Substitutions in an antibody Fv designed against ErpA

The target was the putative iron-sulfur cluster insertion protein ErpA from Cupriavidus metallidurans.

Target sequence: MNAVAEAPATEDVPAPFVFTDSAADKVKQLIEEEGNAELKLRVFVQGGGCSGFQYGFTFDEDVNEDDTTMVKNGVTLLIDSMSYQYLVGAEIDYKEDINGAQFVIKNPNASTTCGCGSSFSV

Starting Fv, with each chain numbered sequentially: VH: QVQLVQSGAEVKKPGASVKVSCKAFGYRIARLDVHWVRQAPGQGLEWVGWISPAFVSPNYAQKFQGRVTMTRDTSISTAYMELSRLRSDDTAVYYCARFLASHWKLDIWGQGTMVTVSS VL: DIQMTQSPSSVSASVGDRVTIACRASESVYTWLNWYQQRPGKAPQLLIYAASSLQSGVPSRFSGSGSGTDFTLTINSLQPEDFATYYCQQNPAIPRTFGGGTKLEIK

Backbone model:
Amino acid sequence: MNAVAEAPATEDVPAPFVFTDSAADKVKQLIEEEGNAELKLRVFVQGGGCSGFQYGFTFDEDVNEDDTTMVKNGVTLLIDSMSYQYLVGAEIDYKEDINGAQFVIKNPNASTTCGCGSSFSV
Amino acid sequence: QVQLVQSGAEVKKPGASVKVSCKAFGYRIARLDVHWVRQAPGQGLEWVGWISPAFVSPNYAQKFQGRVTMTRDTSISTAYMELSRLRSDDTAVYYCARFLASHWKLDIWGQGTMVTVSS
Amino acid sequence: DIQMTQSPSSVSASVGDRVTIACRASESVYTWLNWYQQRPGKAPQLLIYAASSLQSGVPSRFSGSGSGTDFTLTINSLQPEDFATYYCQQNPAIPRTFGGGTKLEIK
Repeated sequence: MNAVAEAPATEDVPAPFVFTDSAADKVKQLIEEEGNAELKLRVFVQGGGCSGFQYGFTFDEDVNEDDTTMVKNGVTLLIDSMSYQYLVGAEIDYKEDINGAQFVIKNPNASTTCGCGSSFSV
Repeated sequence: QVQLVQSGAEVKKPGASVKVSCKAFGYRIARLDVHWVRQAPGQGLEWVGWISPAFVSPNYAQKFQGRVTMTRDTSISTAYMELSRLRSDDTAVYYCARFLASHWKLDIWGQGTMVTVSS
Repeated sequence: DIQMTQSPSSVSASVGDRVTIACRASESVYTWLNWYQQRPGKAPQLLIYAASSLQSGVPSRFSGSGSGTDFTLTINSLQPEDFATYYCQQNPAIPRTFGGGTKLEIK
């Protein structure tokens, strides 16, 4: 992975995923509404959808030993170890319009993305 | 001490609708990711769909698209499944089950709600 | 949709026996395969998740194995309370699908 070809290998390690301010702020709002400061957003990959894989999001209080974690704006995001390989380097954003709201993922690991944006293949 | 308690049995005529409730006890509303699974008499398990408290867009099995609506009421920690335009082959026990995404498992199930559709 | 095929549809065995139940997916589900036990008149209960991980409170005589398309549930030293129907379920694919079930009868 391209931290730097040269300098200390561990000092400039890219984040495993990018969590936009929009996404972090929305998650923070939802956690505050729930009144449970221990909540974290879990992002995972599941099979199915029009392109073979599908993204999932849920709240979780627990962190597994092998989870990948990231903190942004006071919000913790979790990726389980099985999903990690499909999500490294992905960007997680939040979009909201009059018809609904959803988290969306821009995934450099996807070779195709369904028109709906919730499915992909590698 | 975590449990899901479902509404009681229903008898319906073809063409009617049914709304089954699933109330959570002993855990916070944010952990109420609910899957619905049904079982026709003497038959196996069939997944109906899923709703998560973190998102508005539920996922339904294709055969139920257009006939099923899953909702939740956070003020009373309750999830709902409504199935419309009932027909006799919708006769089944309907289960709600809690989903834990960390290991992709349905670890706690409601007791089931028998829905009987008869003319 | 991923089709889940279980075999056998029923099995009769004695207390103390070793029983194996097979589950085959129509396409790879990696290790994302769960096993459930359903006793007569009761809701299903989770036994095994992620193909081989034992759910808390489940006796160690239950074990699961497999990956990809072929999976096995094994019950060592069968007990009278193991009379039930067993279902595999692929997860996380949407729609989630279950095997047809294996009814285990104890003699």

All structures and binding effects described here were computed, not measured.

The first mutant combined heavy Ser102→Tyr with light Thr31→Tyr. The serine, in CDR-H3, lay against target Arg42, while the threonine, in CDR-L1, had no stable contact. The pair was predicted to bind worse than the start, which remained the incumbent. No reliable pose emerged, so crowding by either new ring was only a guess.

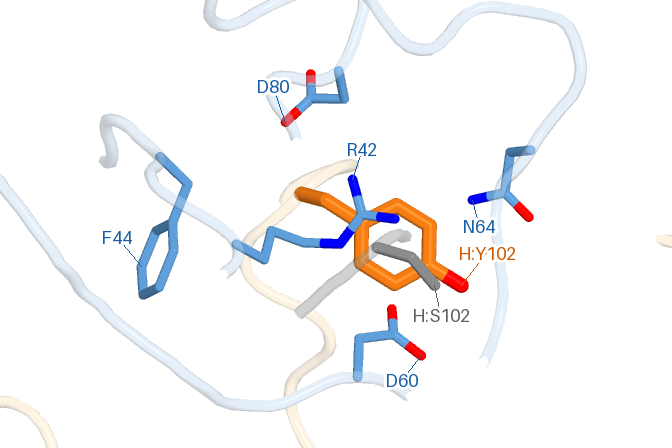
Heavy Ser102→Tyr near target Arg42, Asn64 and Asp80, with the old side chain gray, the new one orange and target residues blue. Only one of the repeated predictions is pictured each time, with dashes for its possible hydrogen bonds; the text follows the consensus of the predictions, so the two can differ.

Next came heavy Trp104→Tyr and light Tyr30→Ser. The tryptophan, in CDR-H3, covered target Phe44, Val45 and Gln46, and light Tyr30 touched target Phe53. Predicted to bind better, this mutant became the incumbent. Heavy Tyr104 sat against target Phe44 and Met82 and hydrogen-bonded to Ser83 and the Val45 backbone, while light Ser30 made no lasting contact. The hydroxyl on the ring plausibly helped, although the substitutions were not tested apart.

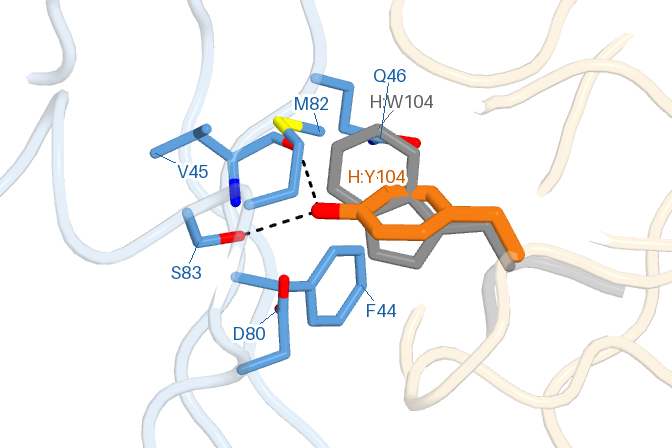
Heavy Trp104→Tyr among target Phe44, Val45, Met82 and Ser83.

In CDR-L3, light Ala93→Ser and light Arg96→Glu replaced an alanine touching target Gly47 and an arginine hydrogen-bonded to target Gln46. Predicted binding was about the same, and neither was kept. The serine still touched Gly47, but the glutamate only grazed Gln46. A restored salt bridge from heavy Arg31 to target Glu61 may have compensated.

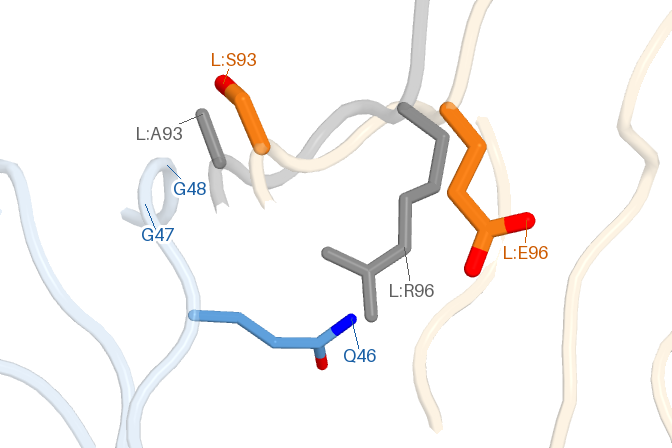
Light Ala93→Ser and Arg96→Glu beside target Gln46, Gly47 and Gly48.

Heavy Trp50→Ile altered a CDR-H2 residue resting on target Phe44 and Gln46. The mutant was predicted to bind about as well as the incumbent, which stayed. Isoleucine made no steady contact, but the pose shifted and CDR-H1 formed new polar contacts with target Glu33 and Glu61, perhaps balancing the loss.

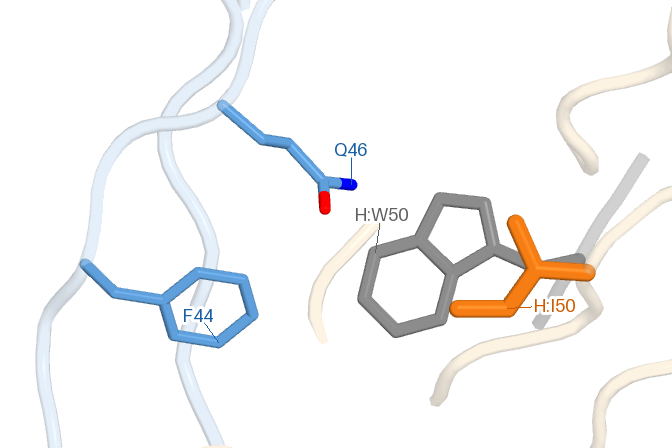
Heavy Trp50→Ile with target Phe44 and Gln46.

Heavy Tyr104→Phe was paired with light Ile94→Asn. The tyrosine had hydrogen-bonded to target Val45 and Ser83; the isoleucine touched target Gln46 and shared a backbone hydrogen bond with Gly47. This mutant was predicted to bind worse and was dropped. In a shifted pose, the phenylalanine met target Phe44 and Asp80 without hydrogen bonding, whereas the asparagine kept its predecessor's contacts and added a bond to Gln46. The missing hydroxyl was therefore the likelier cause.

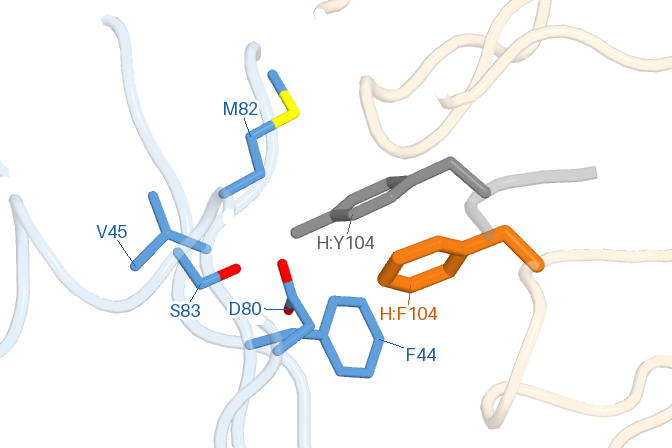
Heavy Tyr104→Phe near target Phe44, Val45, Asp80 and Ser83.

Heavy Ala101→Trp enlarged a CDR-H3 residue that touched only target Phe44. The prediction was for better binding, and the tryptophan was carried forward. It spanned target Arg42, Phe44 and Asp80, and the pose adjusted. A broad aromatic ring can lie against both a phenyl ring and an arginine, which probably suited this patch of target sheet better than a methyl group did.

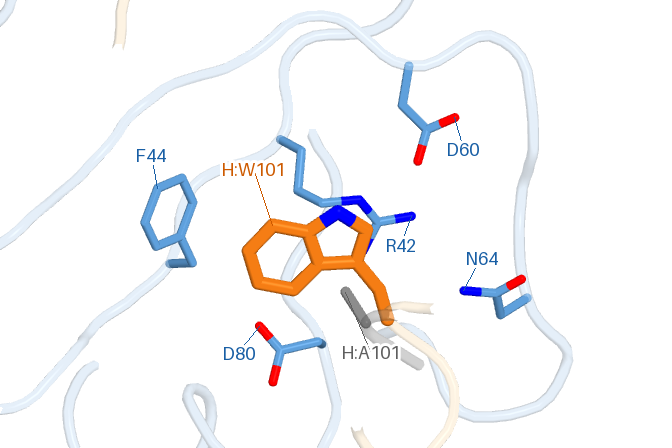
Heavy Ala101→Trp near target Arg42, Phe44 and Asp80, with the old binder laid onto the new pose.

Heavy Trp101→Ala was then combined with heavy His103→Lys. The tryptophan covered the patch just described, while the histidine merely brushed target Asp66 and Ser81. Together they were predicted to bind worse, so the incumbent stood. The pose moved, the alanine reached only target Phe44, and the lysine hydrogen-bonded to target Asn64. Given the preceding mutant, losing the ring was the simplest explanation.

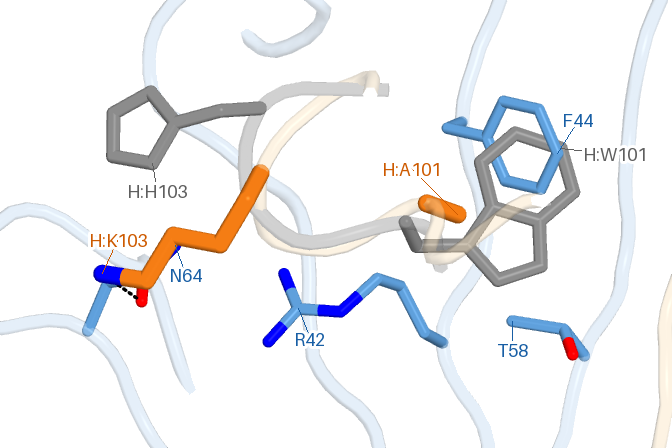
Heavy Trp101→Ala and His103→Lys near target Arg42, Phe44 and Asn64, with the old binder laid onto the new pose.

Another mutant carried heavy Ala54→His and heavy Ser102→Ala. The alanine's backbone, in CDR-H2, hydrogen-bonded to target Thr58; the serine touched target Asn64 and bonded to Asp66. Predicted binding was worse, and both were discarded. Heavy His54 leaned on target Leu39 and Phe59, and heavy Ala102 retained Asn64, but neither kept its hydrogen bond. Either loss could have mattered, as could the separation of heavy Phe55 from target Leu30 and Phe59.

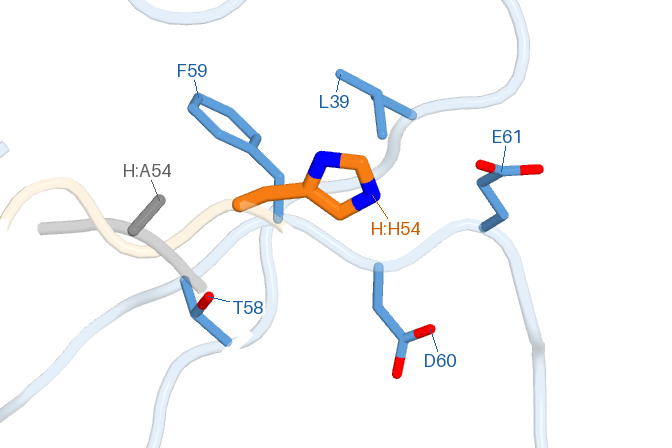
Heavy Ala54→His beside target Leu39, Thr58 and Phe59.

Heavy Trp101→Phe changed the ring lying over target Arg42, Phe44 and Asp80. It made little difference to predicted binding, and tryptophan stayed. Phenylalanine still covered Arg42 and Phe44 and also touched target Thr58, suggesting that an aromatic face mattered more than the indole itself.

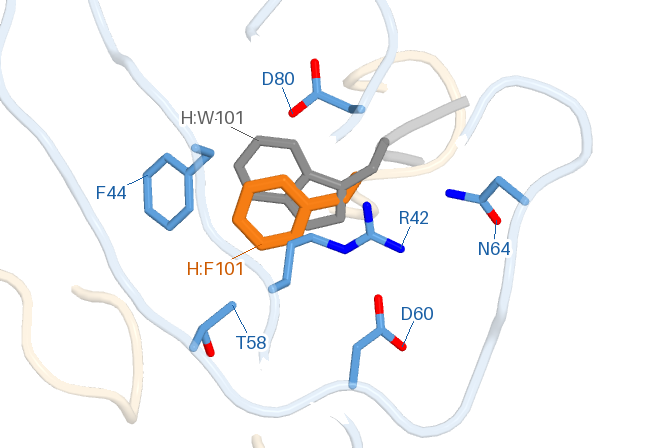
Heavy Trp101→Phe with target Arg42, Phe44, Thr58 and Asp80.

Heavy Phe55→Val came with light Ile94→Ser. The phenylalanine, in CDR-H2, nestled among target Leu30, Phe57 and Phe59, and the isoleucine lay on target Gln46. The mutant was predicted to bind far worse and was set aside. It gave no trustworthy pose. Valine may have been too short for that hydrophobic cluster, though the serine's share of the effect was unknown.

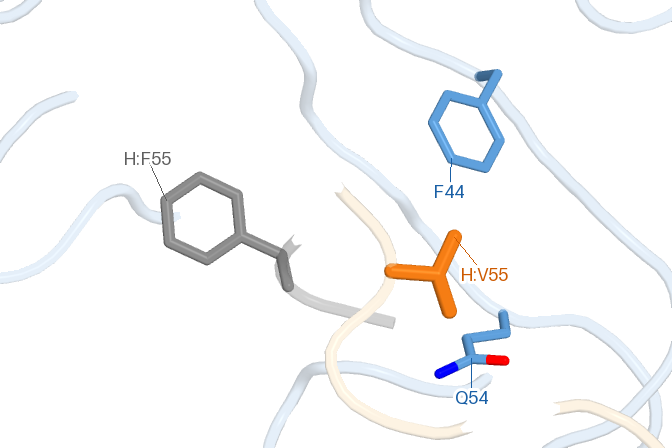
Heavy Phe55→Val with target Phe44 and Gln54, the old binder laid onto the new pose.

Heavy Asn59→Tyr and light Trp32→Phe followed. The asparagine, in CDR-H2, skimmed target Gln46 and Gln54, while the tryptophan, in CDR-L1, rested on target Ser81 and Met82. Worse binding was predicted, leaving the incumbent in place. In an altered pose, the tyrosine hardly reached target Gly48 and the phenylalanine held only Met82. Reduced cover there, or the lost salt bridge from heavy Arg31 to target Glu61, might have been responsible.

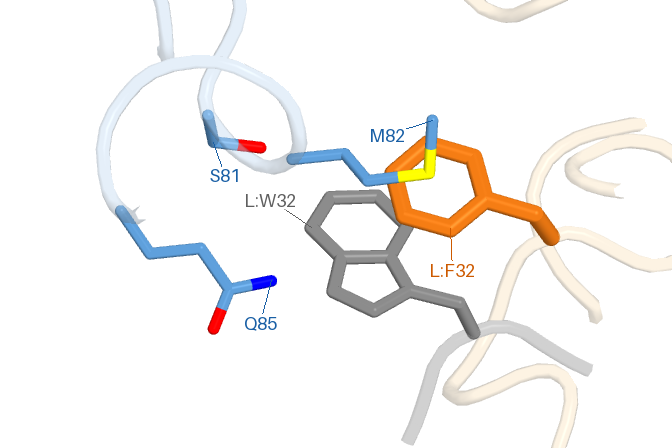
Light Trp32→Phe beside target Ser81, Met82 and Gln85.

Heavy Ala54→Gly and light Ile94→Val shortened residues that contacted target Thr58 and Gln46, respectively. The pair was predicted to bind much like the incumbent and was not adopted. Glycine lost the backbone bond to Thr58, but neighbouring heavy Pro53 took it up. Valine kept Gln46 and bonded through its backbone to target Gly47, so the main interactions apparently survived.

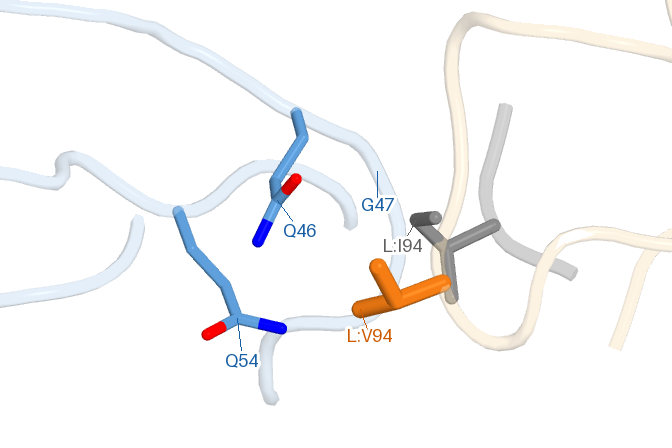
Light Ile94→Val near target Gln46, Gly47 and Gln54.

In CDR-H1, heavy Arg31→Tyr was joined by heavy Leu32→His. The arginine formed a salt bridge with target Glu61, and the leucine had no regular partner. Predicted binding was essentially unchanged, and the incumbent remained. The tyrosine hydrogen-bonded to target Glu34 and lay against Leu39, Phe59 and Glu61, while the histidine scarcely met target Asp60. The pose also shifted, breaking the bond from heavy Ser52 to target Thr58, so gains and losses may have cancelled.

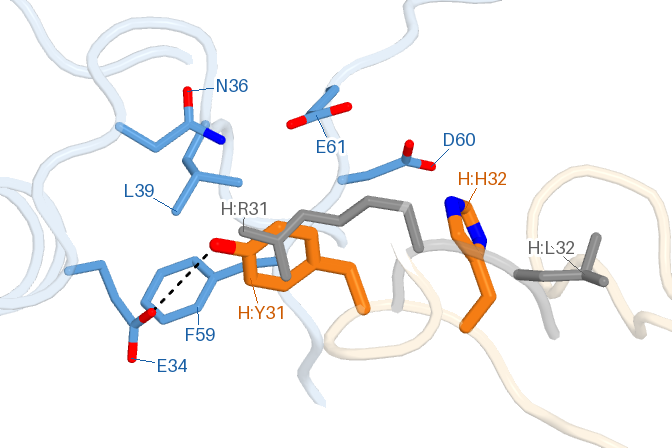
Heavy Arg31→Tyr and Leu32→His among target Glu34, Leu39, Asp60 and Glu61.

Heavy Arg31→Tyr was also made alone, again replacing the arginine paired with target Glu61. This mutant was predicted to bind better and took over as incumbent. The tyrosine bonded to target Glu34 and contacted Asn36, Leu39 and Glu61 without a shift in pose. A ring with a polar tip seemed to suit this partly hydrophobic, partly acidic surface, and the comparison implied that heavy His32 had masked the benefit.

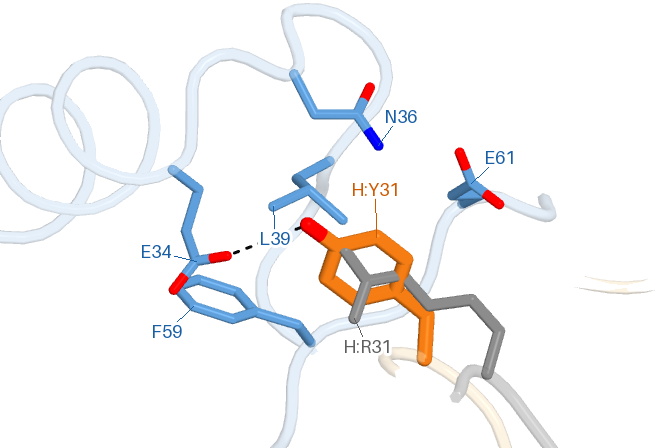
Heavy Arg31→Tyr with target Glu34, Asn36, Leu39 and Glu61.

Heavy Asp33→Val and heavy Val56→Asn replaced an aspartate in marginal contact with target Thr58 and a valine lying on target Phe44 and Phe57. The mutant was predicted to bind slightly better, and both were retained. Neither new residue contacted the target consistently, so their contacts did not explain the gain, although heavy Asn59 acquired a hydrogen bond to target Gln46.

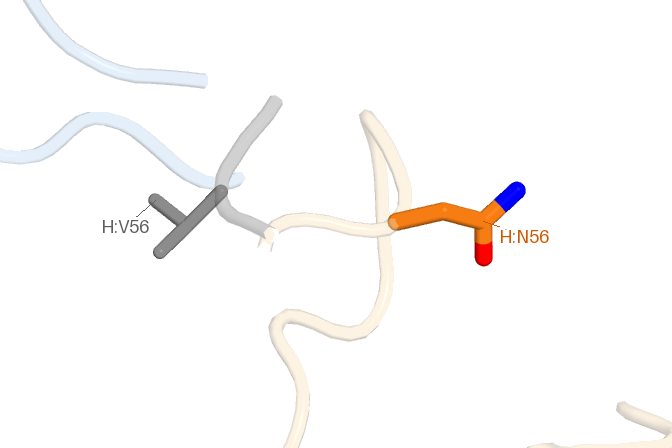
Heavy Val56→Asn, with the old binder laid onto the new pose and no target residue close enough to draw.

Heavy Leu32→Lys and heavy Ser57→Ile changed positions in CDR-H1 and CDR-H2 that lacked stable target contacts. Better binding was predicted, making this the incumbent. The lysine formed a salt bridge with target Asp62, while the isoleucine found no partner. A long, positive side chain reaching the target's acidic stretch from Asp60 to Asp62 was the likely reason, though it was not tested alone.

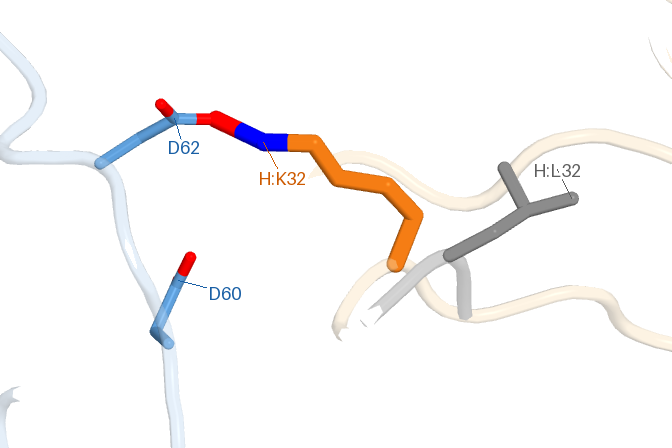
Heavy Leu32→Lys near target Asp60 and Asp62.

Heavy Tyr104→Trp was combined with light Pro92→Ile. The tyrosine by then hydrogen-bonded to target Asp80 and Ser83 and touched Met82; the proline, in CDR-L3, also touched Met82 and shared a backbone bond with target Gly47. The mutant was predicted to bind about equally well and was not kept. Tryptophan lost Ser83 but still bonded to Asp80, lying against target Gln46 and Met82, and isoleucine preserved the backbone bond. In this setting, either hydrogen-bonding ring appeared workable.

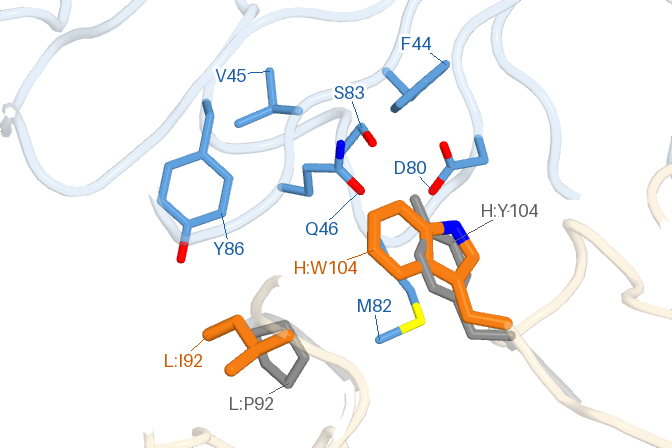
Heavy Tyr104→Trp and light Pro92→Ile among target Gln46, Asp80, Met82 and Ser83.

The best design overall carried heavy Arg31→Tyr, Leu32→Lys, Asp33→Val, Val56→Asn, Ser57→Ile, Ala101→Trp and Trp104→Tyr, together with light Tyr30→Ser. It was predicted to bind far better than the start, and its interface was modelled with moderate confidence.

Its sequence: VH: QVQLVQSGAEVKKPGASVKVSCKAFGYRIAYKVVHWVRQAPGQGLEWVGWISPAFNIPNYAQKFQGRVTMTRDTSISTAYMELSRLRSDDTAVYYCARFLWSHYKLDIWGQGTMVTVSS VL: DIQMTQSPSSVSASVGDRVTIACRASESVSTWLNWYQQRPGKAPQLLIYAASSLQSGVPSRFSGSGSGTDFTLTINSLQPEDFATYYCQQNPAIPRTFGGGTKLEIK

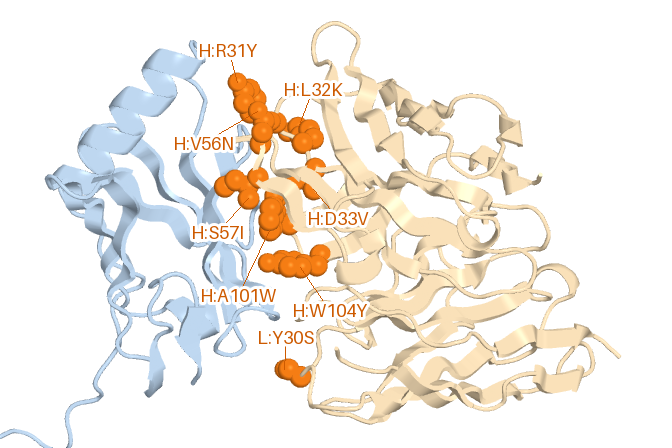
The whole final complex, with the target pale blue, the binder pale orange and side chains that differ from the start as orange spheres.

Against ErpA, the predictions favored an interface carried mainly by heavy-chain aromatic residues. The clearest evidence, from single substitutions, supported tryptophan or phenylalanine at heavy 101, over target Arg42 and Phe44, and tyrosine at heavy 31, beside target Glu34 and Leu39. Paired substitutions pointed less directly to phenylalanine at heavy 55 for target Leu30, Phe57 and Phe59, a hydrogen-bonding ring at heavy 104 near target Asp80 and Ser83, and lysine at heavy 32 opposite target Asp62. Light Trp32 added cover over target Ser81 and Met82, and the CDR-L3 backbone paired with target Gly47.

The predictions argued against alanine at heavy 101 and, more tentatively, against shrinking heavy Phe55 or light Trp32, putting phenylalanine at heavy 104, enlarging heavy Ala54, or giving up the small, polar serine at heavy 102. New contacts alone were a poor guide, since they often came with losses elsewhere on the interface.